# Reading a Binder Interface on a Diguanylate Cyclase, Swap by Swap

An arginine near the start of the target chain sets the character of this site. It lies in a loop with a second arginine and a lysine close by in the sequence, so any binder that settles here has to deal with concentrated positive charge. The target is a bacterial diguanylate cyclase, and the sequence used may be only one domain of it.

Target: MLEVIKKRRACRKFDSRIVEEAKIKEIVEAGLLAPSGMGRQTPVIIAISDKKLRDELSALNRSFMANAPEGVDPFYGAPVVLLVASNKDGISVHDGAATIENMLLEATNQGLASCWIHRAKEEIESPEGRKLLSRTGLNFDDYIGIGHVVIGYPDGYKAPEKKIKDGRAFYM

The arginine is Arg12, and its neighbors are Arg9 and Lys13. Further along, the site offers a greasier stretch, with Met65, Pro69, Val72, Pro74 and Tyr76. Beyond that come His118, Arg119 and Glu122, then a loop running from Gly156 to Lys165 that is rich in lysine.

The binder was a minibinder of 75 residues.

Starting binder: QDYSYEELAAVLSESSADYEYDEENGEYKILLKKKDGEKLQLPVVAVKVEDVEQLKYWYLEGKGLSHEEIEQVLQ

Structure prediction before any mutation:
Amino acid sequence: MLEVIKKRRACRKFDSRIVEEAKIKEIVEAGLLAPSGMGRQTPVIIAISDKKLRDELSALNRSFMANAPEGVDPFYGAPVVLLVASNKDGISVHDGAATIENMLLEATNQGLASCWIHRAKEEIESPEGRKLLSRTGLNFDDYIGIGHVVIGYPDGYKAPEKKIKDGRAFYM
Amino acid sequence: QDYSYEELAAVLSESSADYEYDEENGEYKILLKKKDGEKLQLPVVAVKVEDVEQLKYWYLEGKGLSHEEIEQVLQ
Repeated sequence: MLEVIKKRRACRKFDSRIVEEAKIKEIVEAGLLAPSGMGRQTPVIIAISDKKLRDELSALNRSFMANAPEGVDPFYGAPVVLLVASNKDGISVHDGAATIENMLLEATNQGLASCWIHRAKEEIESPEGRKLLSRTGLNFDDYIGIGHVVIGYPDGYKAPEKKIKDGRAFYM
Repeated sequence: QDYSYEELAAVLSESSADYEYDEENGEYKILLKKKDGEKLQLPVVAVKVEDVEQLKYWYLEGKGLSHEEIEQVLQ
């Protein structure tokens, strides 16, 4: 089994160390290599490393969470956010999930930590999110937000390799 | 009755929570069990199931648990 599949765990505490641009590009490329329905390659990846934009997106993301405490950061301090969106069709969520998983694995391969963060759908649907992301030139009426991969260097304890629950595999 | 995020996260950390899909709104609702086995619906908060893990993390952080302790609980 690939070592990165064993090692990859959600990280919920990142420090502010700068993530090297070359590593970000490798992680994004890994996402772009993910399989897609009929090979259409419909997912897009919006890589955000500008601190002001990253913090504005964090505040917006938090605003869609009912009962979020004041001042919390949904991105756990991670300096880089990779937002995944796809065209609206019946398999867009599957395509986006494959894209995200590839990026999670490649972040681990690059010696980084990552976490899958929700509420990209709300961001892409909102006027505020569309304004924040307007430099992409995308027509957001054609897209659904799938999720984010936040990446950075871990700050503190990293979870051990995952314990697999019994009774989930059947061989016929 | 409205629950604060602290009360909601505490109940989720101490009890089995069931999730019910609300087809009308396209959301999951959390069904909490009281200690006596009676189900309690949360009539005040449409808490999406995808938000629960982050709410638990911040609740435990607010209680003063270290990052390591939180990860042990959430594992």

Every structure and every binding outcome below was computed, not measured, and any of them could be mistaken. The starting binder's own pose was too uncertain to read contacts from. Each variant was compared with the reference, meaning the best design up to that point, which at first was the starting binder.

## H67D

This swap replaced a histidine in the binder's helix 3 with an aspartate. As long as H67D was included, the binder was predicted to outbind the reference, so the variant became the new reference.

The old side chain had no reliable placement. The new Asp67 formed a salt bridge with the target's Lys13, lay against Tyr157 and Lys158, and made a hydrogen bond to the backbone of Lys158. A negative side chain is plausible company for a lysine, but without a trustworthy earlier pose, the share of the gain owed to that pairing remained open.

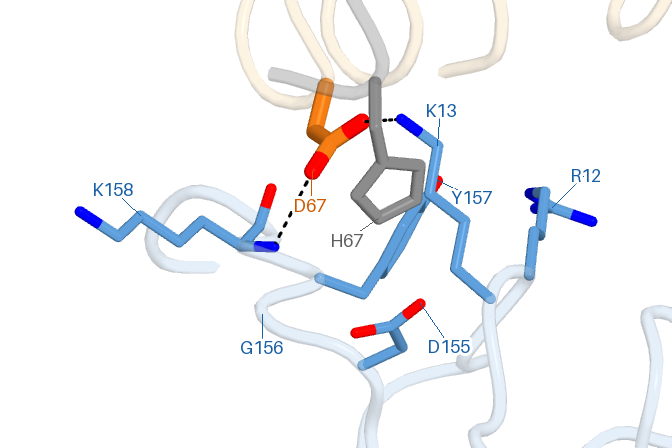
H67D in close-up, with the old side chain in gray, the new one in orange, and target residues including Lys13, Tyr157 and Lys158 in blue. Dashes in these pictures mark polar contacts in a single prediction; the description keeps to bonds found in a majority of the models.

## E50K

Glu50 sat in the binder's helix 2, where it rested against the target's His118. The short version for E50K: likely much worse binding. The reference stayed as it was.

With lysine in place, the contact could no longer be placed with confidence. The swap reversed the side chain's charge, and the target has Arg119 right after His118 in its chain. Repulsion there may have contributed, though the uncertain pose cannot confirm it.

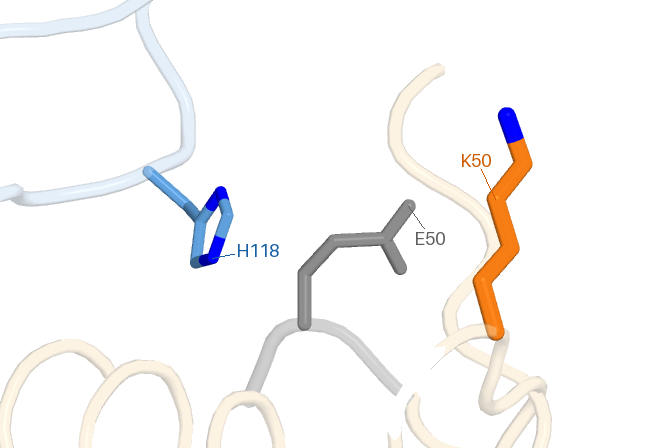
E50K laid onto the earlier design's pose, with the target's His118.

## L55M and Q72F

This variant changed two helices at once. Leu55, in helix 2, packed against the target's Met65, while Gln72, in helix 3, made only a glancing contact with Pro160. Versus the reference, L55M with Q72F was predicted to bind worse, and the pair was not kept.

Neither new side chain had a dependable position. Methionine is hydrophobic like leucine, so polarity gives no obvious objection at 55. The contacts did not explain the loss, nor could it be assigned to one swap.

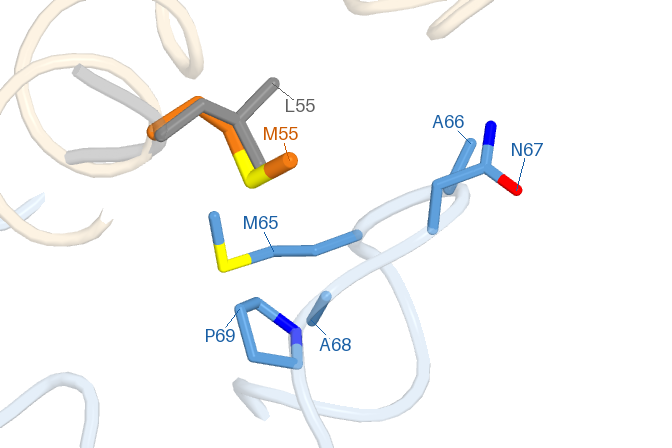
L55M beside the target's Met65, Ala66, Asn67, Ala68 and Pro69.

## V47E

Val47 lay in the binder loop leading into helix 2, just grazing the target's Asn67. What V47E produced, where the target was concerned, was much tighter predicted binding. It was carried forward alongside H67D.

Glu47 packed against the target's Ala66. Nearby, the backbone of Val45 gained a hydrogen bond to Asn67, and Lys48 gained one to the backbone of Phe64. Two contacts disappeared: Tyr5 with Pro69, and Glu53 with Arg12. A polar side chain probably suited this loop better than valine, with the neighboring hydrogen bonds helping to hold it against the target.

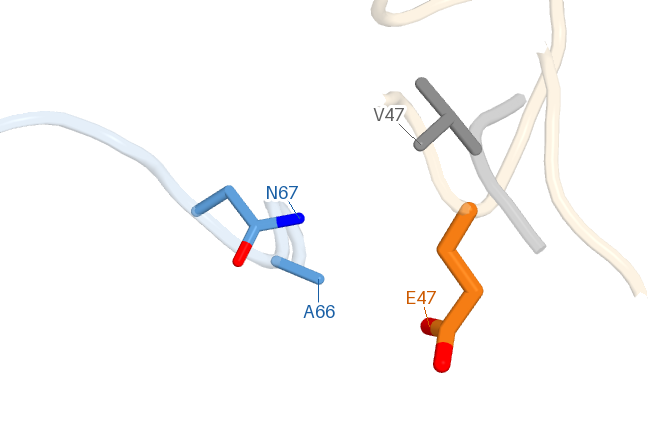
V47E beside the target's Ala66 and Asn67.

## S16A and E47T

Ser16 sat in the binder's strand 1 and had no steady contact with the target. Glu47 was the loop residue now resting on Ala66. For S16A with E47T, the outcome read: binder likely on par with the reference. The reference was retained.

Ala16 still had no steady contact, and Thr47 still packed against Ala66. Threonine is polar but uncharged, so the result hinted that a negative charge at 47 was not essential. With two swaps made together, that reading stayed tentative.

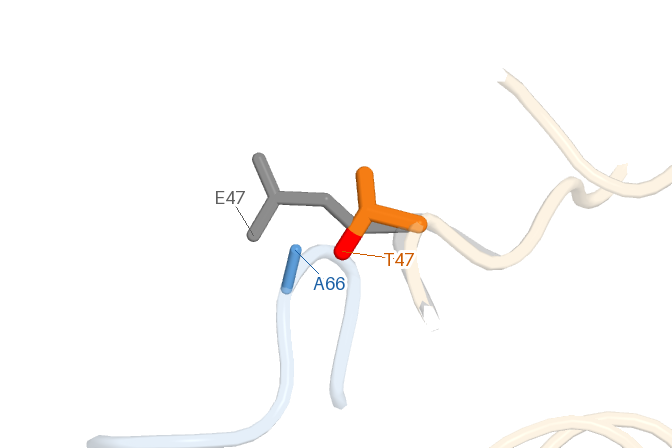
E47T beside the target's Ala66.

## W58F

Trp58, in helix 2, covered much of the target's greasy stretch: Met65, Pro69, Val72, Pro74 and Tyr76. Following W58F, the modelled complex showed essentially unchanged predicted binding, and tryptophan stayed in the reference.

Phe58 kept all of those contacts except Pro74, which Gln54 of the binder now touched instead. Phenylalanine is smaller than tryptophan but still aromatic and hydrophobic, which likely explains why so little changed.

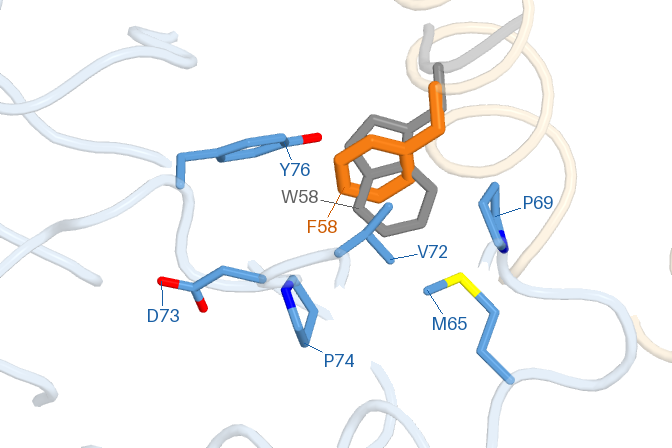
W58F among the target's Met65, Pro69, Val72, Asp73, Pro74 and Tyr76.

## Y57E

Tyr57, next door in helix 2, packed against the target's Arg12 and Tyr76. As long as Y57E was included, the binder was expected to underperform the reference by a wide margin. The swap was dropped.

Glu57 had no reliable pose. On charge alone, a glutamate near Arg12 might look attractive. The prediction suggested otherwise: the aromatic ring, able to pack on both the arginine and the tyrosine, was probably worth more here than an added negative charge.

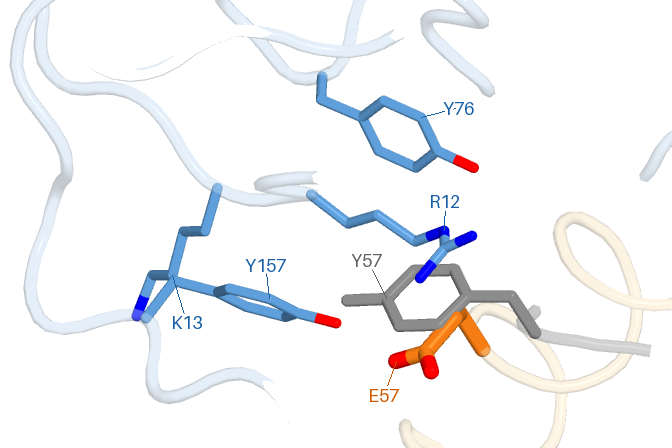
Y57E near the target's Arg12, Lys13, Tyr76 and Tyr157.

## D51W and E71Q

Asp51, in helix 2, packed on the target's Met65 and formed a salt bridge with Arg119. Glu71, in helix 3, formed salt bridges with Arg9 and Arg12, hydrogen-bonded to Tyr157, and packed on Tyr157, Ala159 and Pro160. The short version for D51W with E71Q: likely worse binding. The reference held.

Trp51 spread over Phe64, Met65, Arg119 and Glu122, a broader surface than before, while Gln71 kept only Ala159. Elsewhere, the binder's Glu50 came close to the like-charged Glu122. Contacts were also lost between Glu47 and Ala66, Lys48 and the backbone of Phe64, and Trp58 and Tyr76. Losing negative charge opposite the arginines was a likely cost, but the two swaps could not be separated.

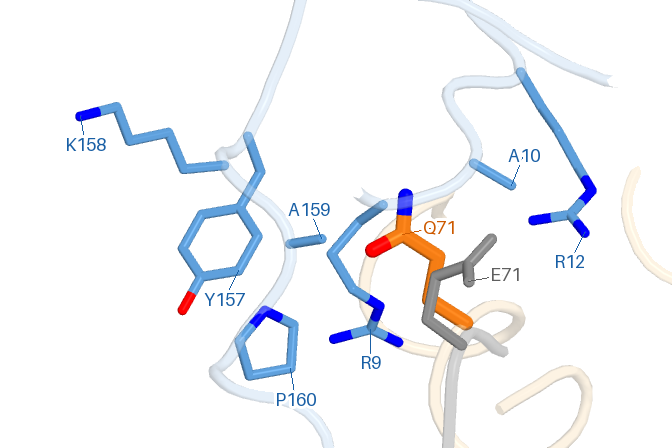
E71Q beside target residues including Arg9, Arg12, Tyr157, Ala159 and Pro160.

## E50N and K56M

Both positions lay in helix 2. Glu50 still rested on the target's His118, and Lys56 had no steady contact. Versus the reference, E50N with K56M was predicted to bind better, so both swaps were carried forward, joining H67D and V47E.

Asn50 kept the contact with His118, and Met56 remained without a steady one. The only gain was elsewhere, where Glu53 packed against Arg12. Such small changes hardly accounted for the improvement, and neither swap could claim it alone.

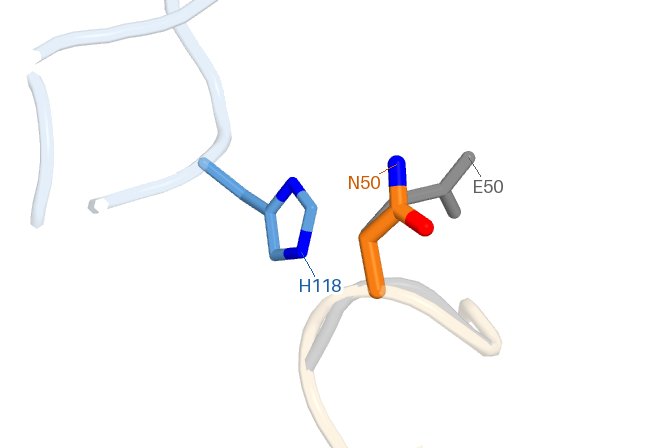
E50N beside the target's His118.

## D51Q and D67Y

This variant altered two aspartates. Asp51 paired with the target's Arg119 and packed on Met65, while Asp67 paired with Lys13 and packed on Lys13 and Tyr157. What D51Q with D67Y produced, where the target was concerned, was weaker predicted binding. Neither swap was kept.

Gln51 still packed on Met65 and gained a hydrogen bond to the backbone of Phe64. Tyr67 hydrogen-bonded to the backbones of Ala10 and Arg12, and packed on Arg12, Lys13 and Tyr157. Glu47 and Asn50 also picked up hydrogen bonds, to the backbone of Ala66 and to Arg119 and Glu122 respectively. Lost were Lys48's bond to the backbone of Phe64, Glu53's packing on Arg12 and Leu55's on Met65. Both swaps removed a negative charge and its salt bridge, and the new contacts probably did not compensate for one or both losses.

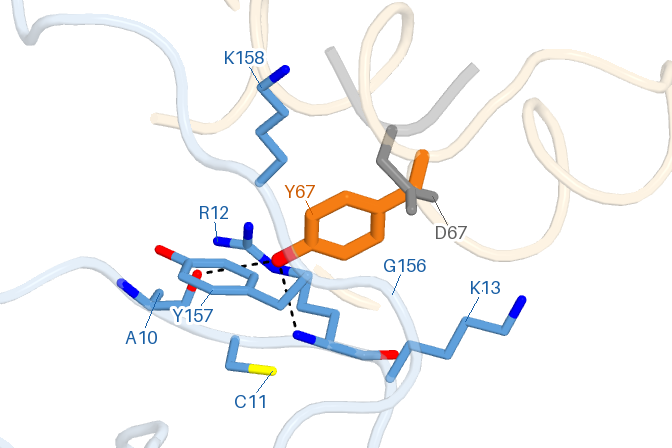
D67Y beside target residues including Ala10, Arg12, Lys13 and Tyr157.

## Q72R

Gln72, in helix 3, still made only a faint contact with the target's Pro160. For Q72R, the outcome read: binder likely far looser than the reference. Glutamine was retained.

Arg72 touched Pro160 just as faintly. Elsewhere, Glu53 lost its packing on Arg12, and Glu68 lost its packing on Lys158. Bringing another positive charge to a strongly basic site may have been unfavorable, but the contacts alone did not explain so large a drop.

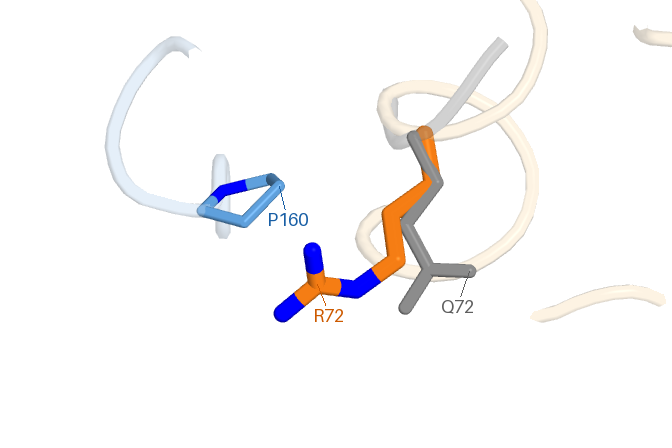
Q72R beside the target's Pro160.

## E71L

Glu71 was the helix 3 residue that paired with both Arg9 and Arg12 on the target. Following E71L, this time without a companion swap, the complex showed impaired predicted binding. The reference kept its glutamate.

Leu71 packed on Arg9, Tyr157, Ala159 and Pro160, and its backbone hydrogen-bonded to Arg9. The salt bridges and the hydrogen bond to Tyr157 were gone. Glu68 gained packing on Pro160, while Glu53 lost its packing on Arg12 and Asp67 its salt bridge with Lys13. Greasy contact was probably a poor substitute for negative charge facing two arginines.

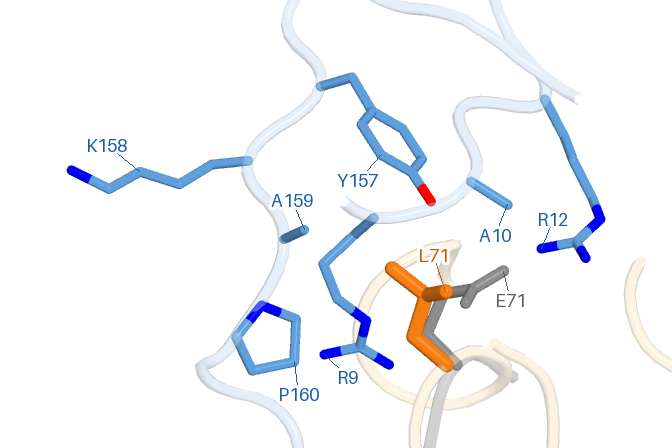
E71L beside target residues including Arg9, Arg12, Tyr157, Ala159 and Pro160.

## V45N

Val45, in the loop before helix 2, touched the target through its backbone, which hydrogen-bonded to Asn67. As long as V45N was included, the binder was expected to track the reference closely. Valine stayed.

Asn45 made the same backbone hydrogen bond, and the only listed loss was Glu53's packing on Arg12. Because the contact did not depend on the side chain, exchanging a hydrophobic one for a polar one likely mattered little.

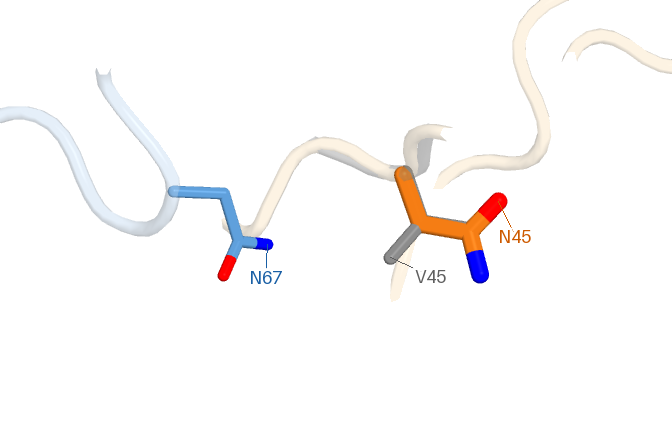
V45N beside the target's Asn67.

## D67N

Asp67 was back under examination, this time by itself. It packed on the target's Lys13 and Tyr157 and held a salt bridge with Lys13. The short version for D67N: likely no change. Aspartate remained in the reference.

Asn67 kept its packing on Tyr157 but lost both contacts with Lys13, and Glu53 again lost its packing on Arg12. Asparagine is similar in size and still polar, which may be enough here. The salt bridge with Lys13 therefore looked helpful at most, not indispensable.

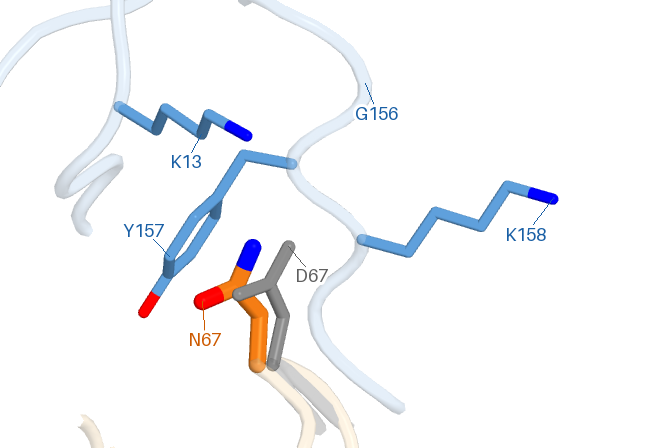
D67N beside the target's Lys13, Gly156, Tyr157 and Lys158.

## L74R

Leu74 sat near the end of helix 3, only brushing the target's Arg12. Versus the reference, L74R was predicted to bind worse, and it was not adopted.

Arg74 packed more fully on Arg12, but its positive charge also came close to those of Arg9 and Arg12. Glu53 lost its packing on Arg12 as well. More contact was not better contact here, and repulsion between like charges was the likely reason.

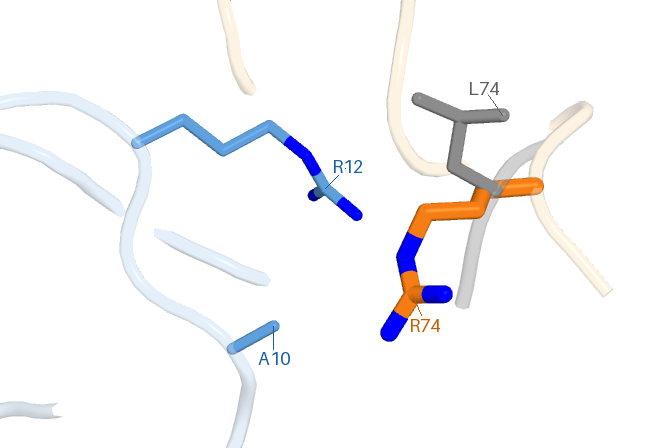
L74R beside the target's Ala10 and Arg12.

## E47I and E68Q

Glu47 rested on the target's Ala66 from the loop. Glu68, in helix 3, packed on Lys158 and shared a backbone-to-backbone hydrogen bond with it. What E47I with E68Q produced, where the target was concerned, was much weaker predicted binding. Both glutamates stayed.

Neither new side chain could be placed reliably. Threonine at 47 had earlier held level, so loss of charge there was not an obvious culprit, whereas isoleucine is also hydrophobic. That difference may have mattered, but the pairing with E68Q left the cause unresolved.

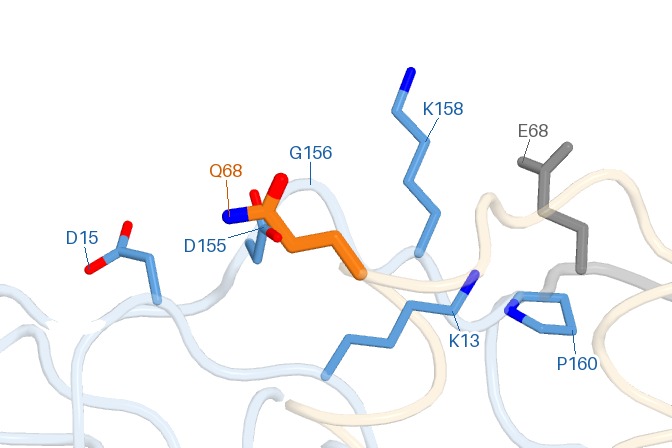
E68Q laid onto the earlier design's pose, with target residues including Lys13, Lys158 and Pro160.

## E68L

Here Glu68 was changed alone, from the same starting contacts with the target's Lys158. For E68L, the outcome read: binder likely on par with the reference. The swap was not carried forward.

Leu68 packed on Lys158, Ala159 and Pro160, but the backbone hydrogen bond was no longer present, and Glu53 lost its packing on Arg12. The wider hydrophobic contact probably offset what was lost.

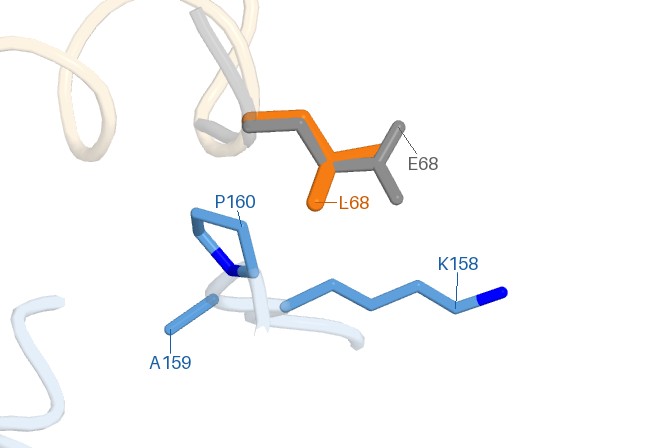
E68L beside the target's Lys158, Ala159 and Pro160.

## E68P

The same glutamate was next replaced with proline. Following E68P, the complex showed essentially unchanged predicted binding, and Glu68 remained in the reference.

Pro68 only skimmed Lys158 and Pro160, without the earlier backbone hydrogen bond. The backbone of Gln75 gained a hydrogen bond to Arg9, while Glu53 lost its packing on Arg12. Position 68 seemed able to give up much of its contact at little predicted cost, perhaps helped by the new bond at the helix's end.

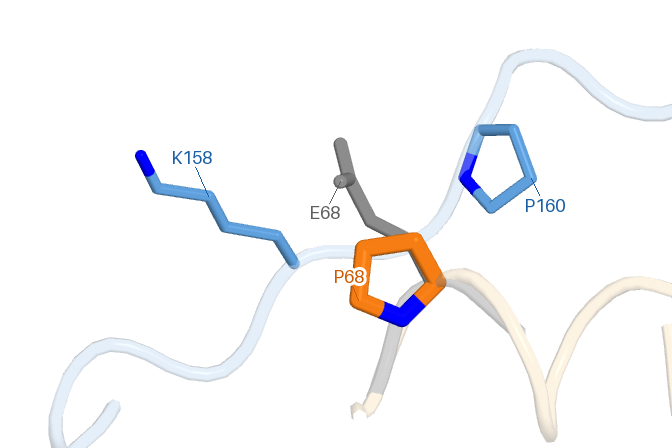
E68P beside the target's Lys158 and Pro160.

## The final design

The best design overall was the variant that added E50N and K56M to H67D and V47E. It was predicted to bind far better than the starting binder, and its modelled interface was confident. Whether it binds in reality is unknown.

Final binder: QDYSYEELAAVLSESSADYEYDEENGEYKILLKKKDGEKLQLPVVAEKVNDVEQLMYWYLEGKGLSDEEIEQVLQ

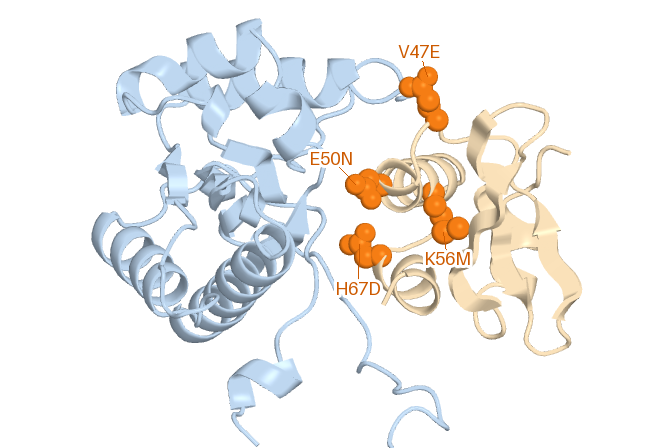
The whole final complex, with the target in pale blue, the binder in pale orange, and the side chains that differ from the start as orange spheres.

## What this target wants from a binder

The predictions favored a binder that met the target's basic loop with negative charge and its greasy stretch with aromatic side chains. Position 71 made the clearest case for charge: glutamate reached Arg9 and Arg12, and leucine alone was predicted to be worse. Glutamine also fared worse there, though alongside D51W. Aspartate at 51, paired with Arg119, looked worth keeping, but both of its replacements were tested with a second swap.

Position 57 favored tyrosine over glutamate, and position 58 accepted either tryptophan or phenylalanine. Leucine at 55 suited Met65, though its only replacement came with Q72F.

Position 67 favored aspartate over the original histidine and tolerated asparagine. Tyrosine there did worse only in company with D51Q. At 47, glutamate was favored over valine, and threonine held level alongside S16A. Isoleucine belonged to a poor pair, so its own effect is uncertain. Positions 45 and 68 looked forgiving when changed alone.

The main thing to avoid was added positive charge. Lysine at 50 and arginine at 72 were each predicted to be far worse, and arginine at 74 worse, even where contact was kept or increased. Asparagine at 50 belonged to the improved design, but its share of the gain cannot be separated from that of K56M.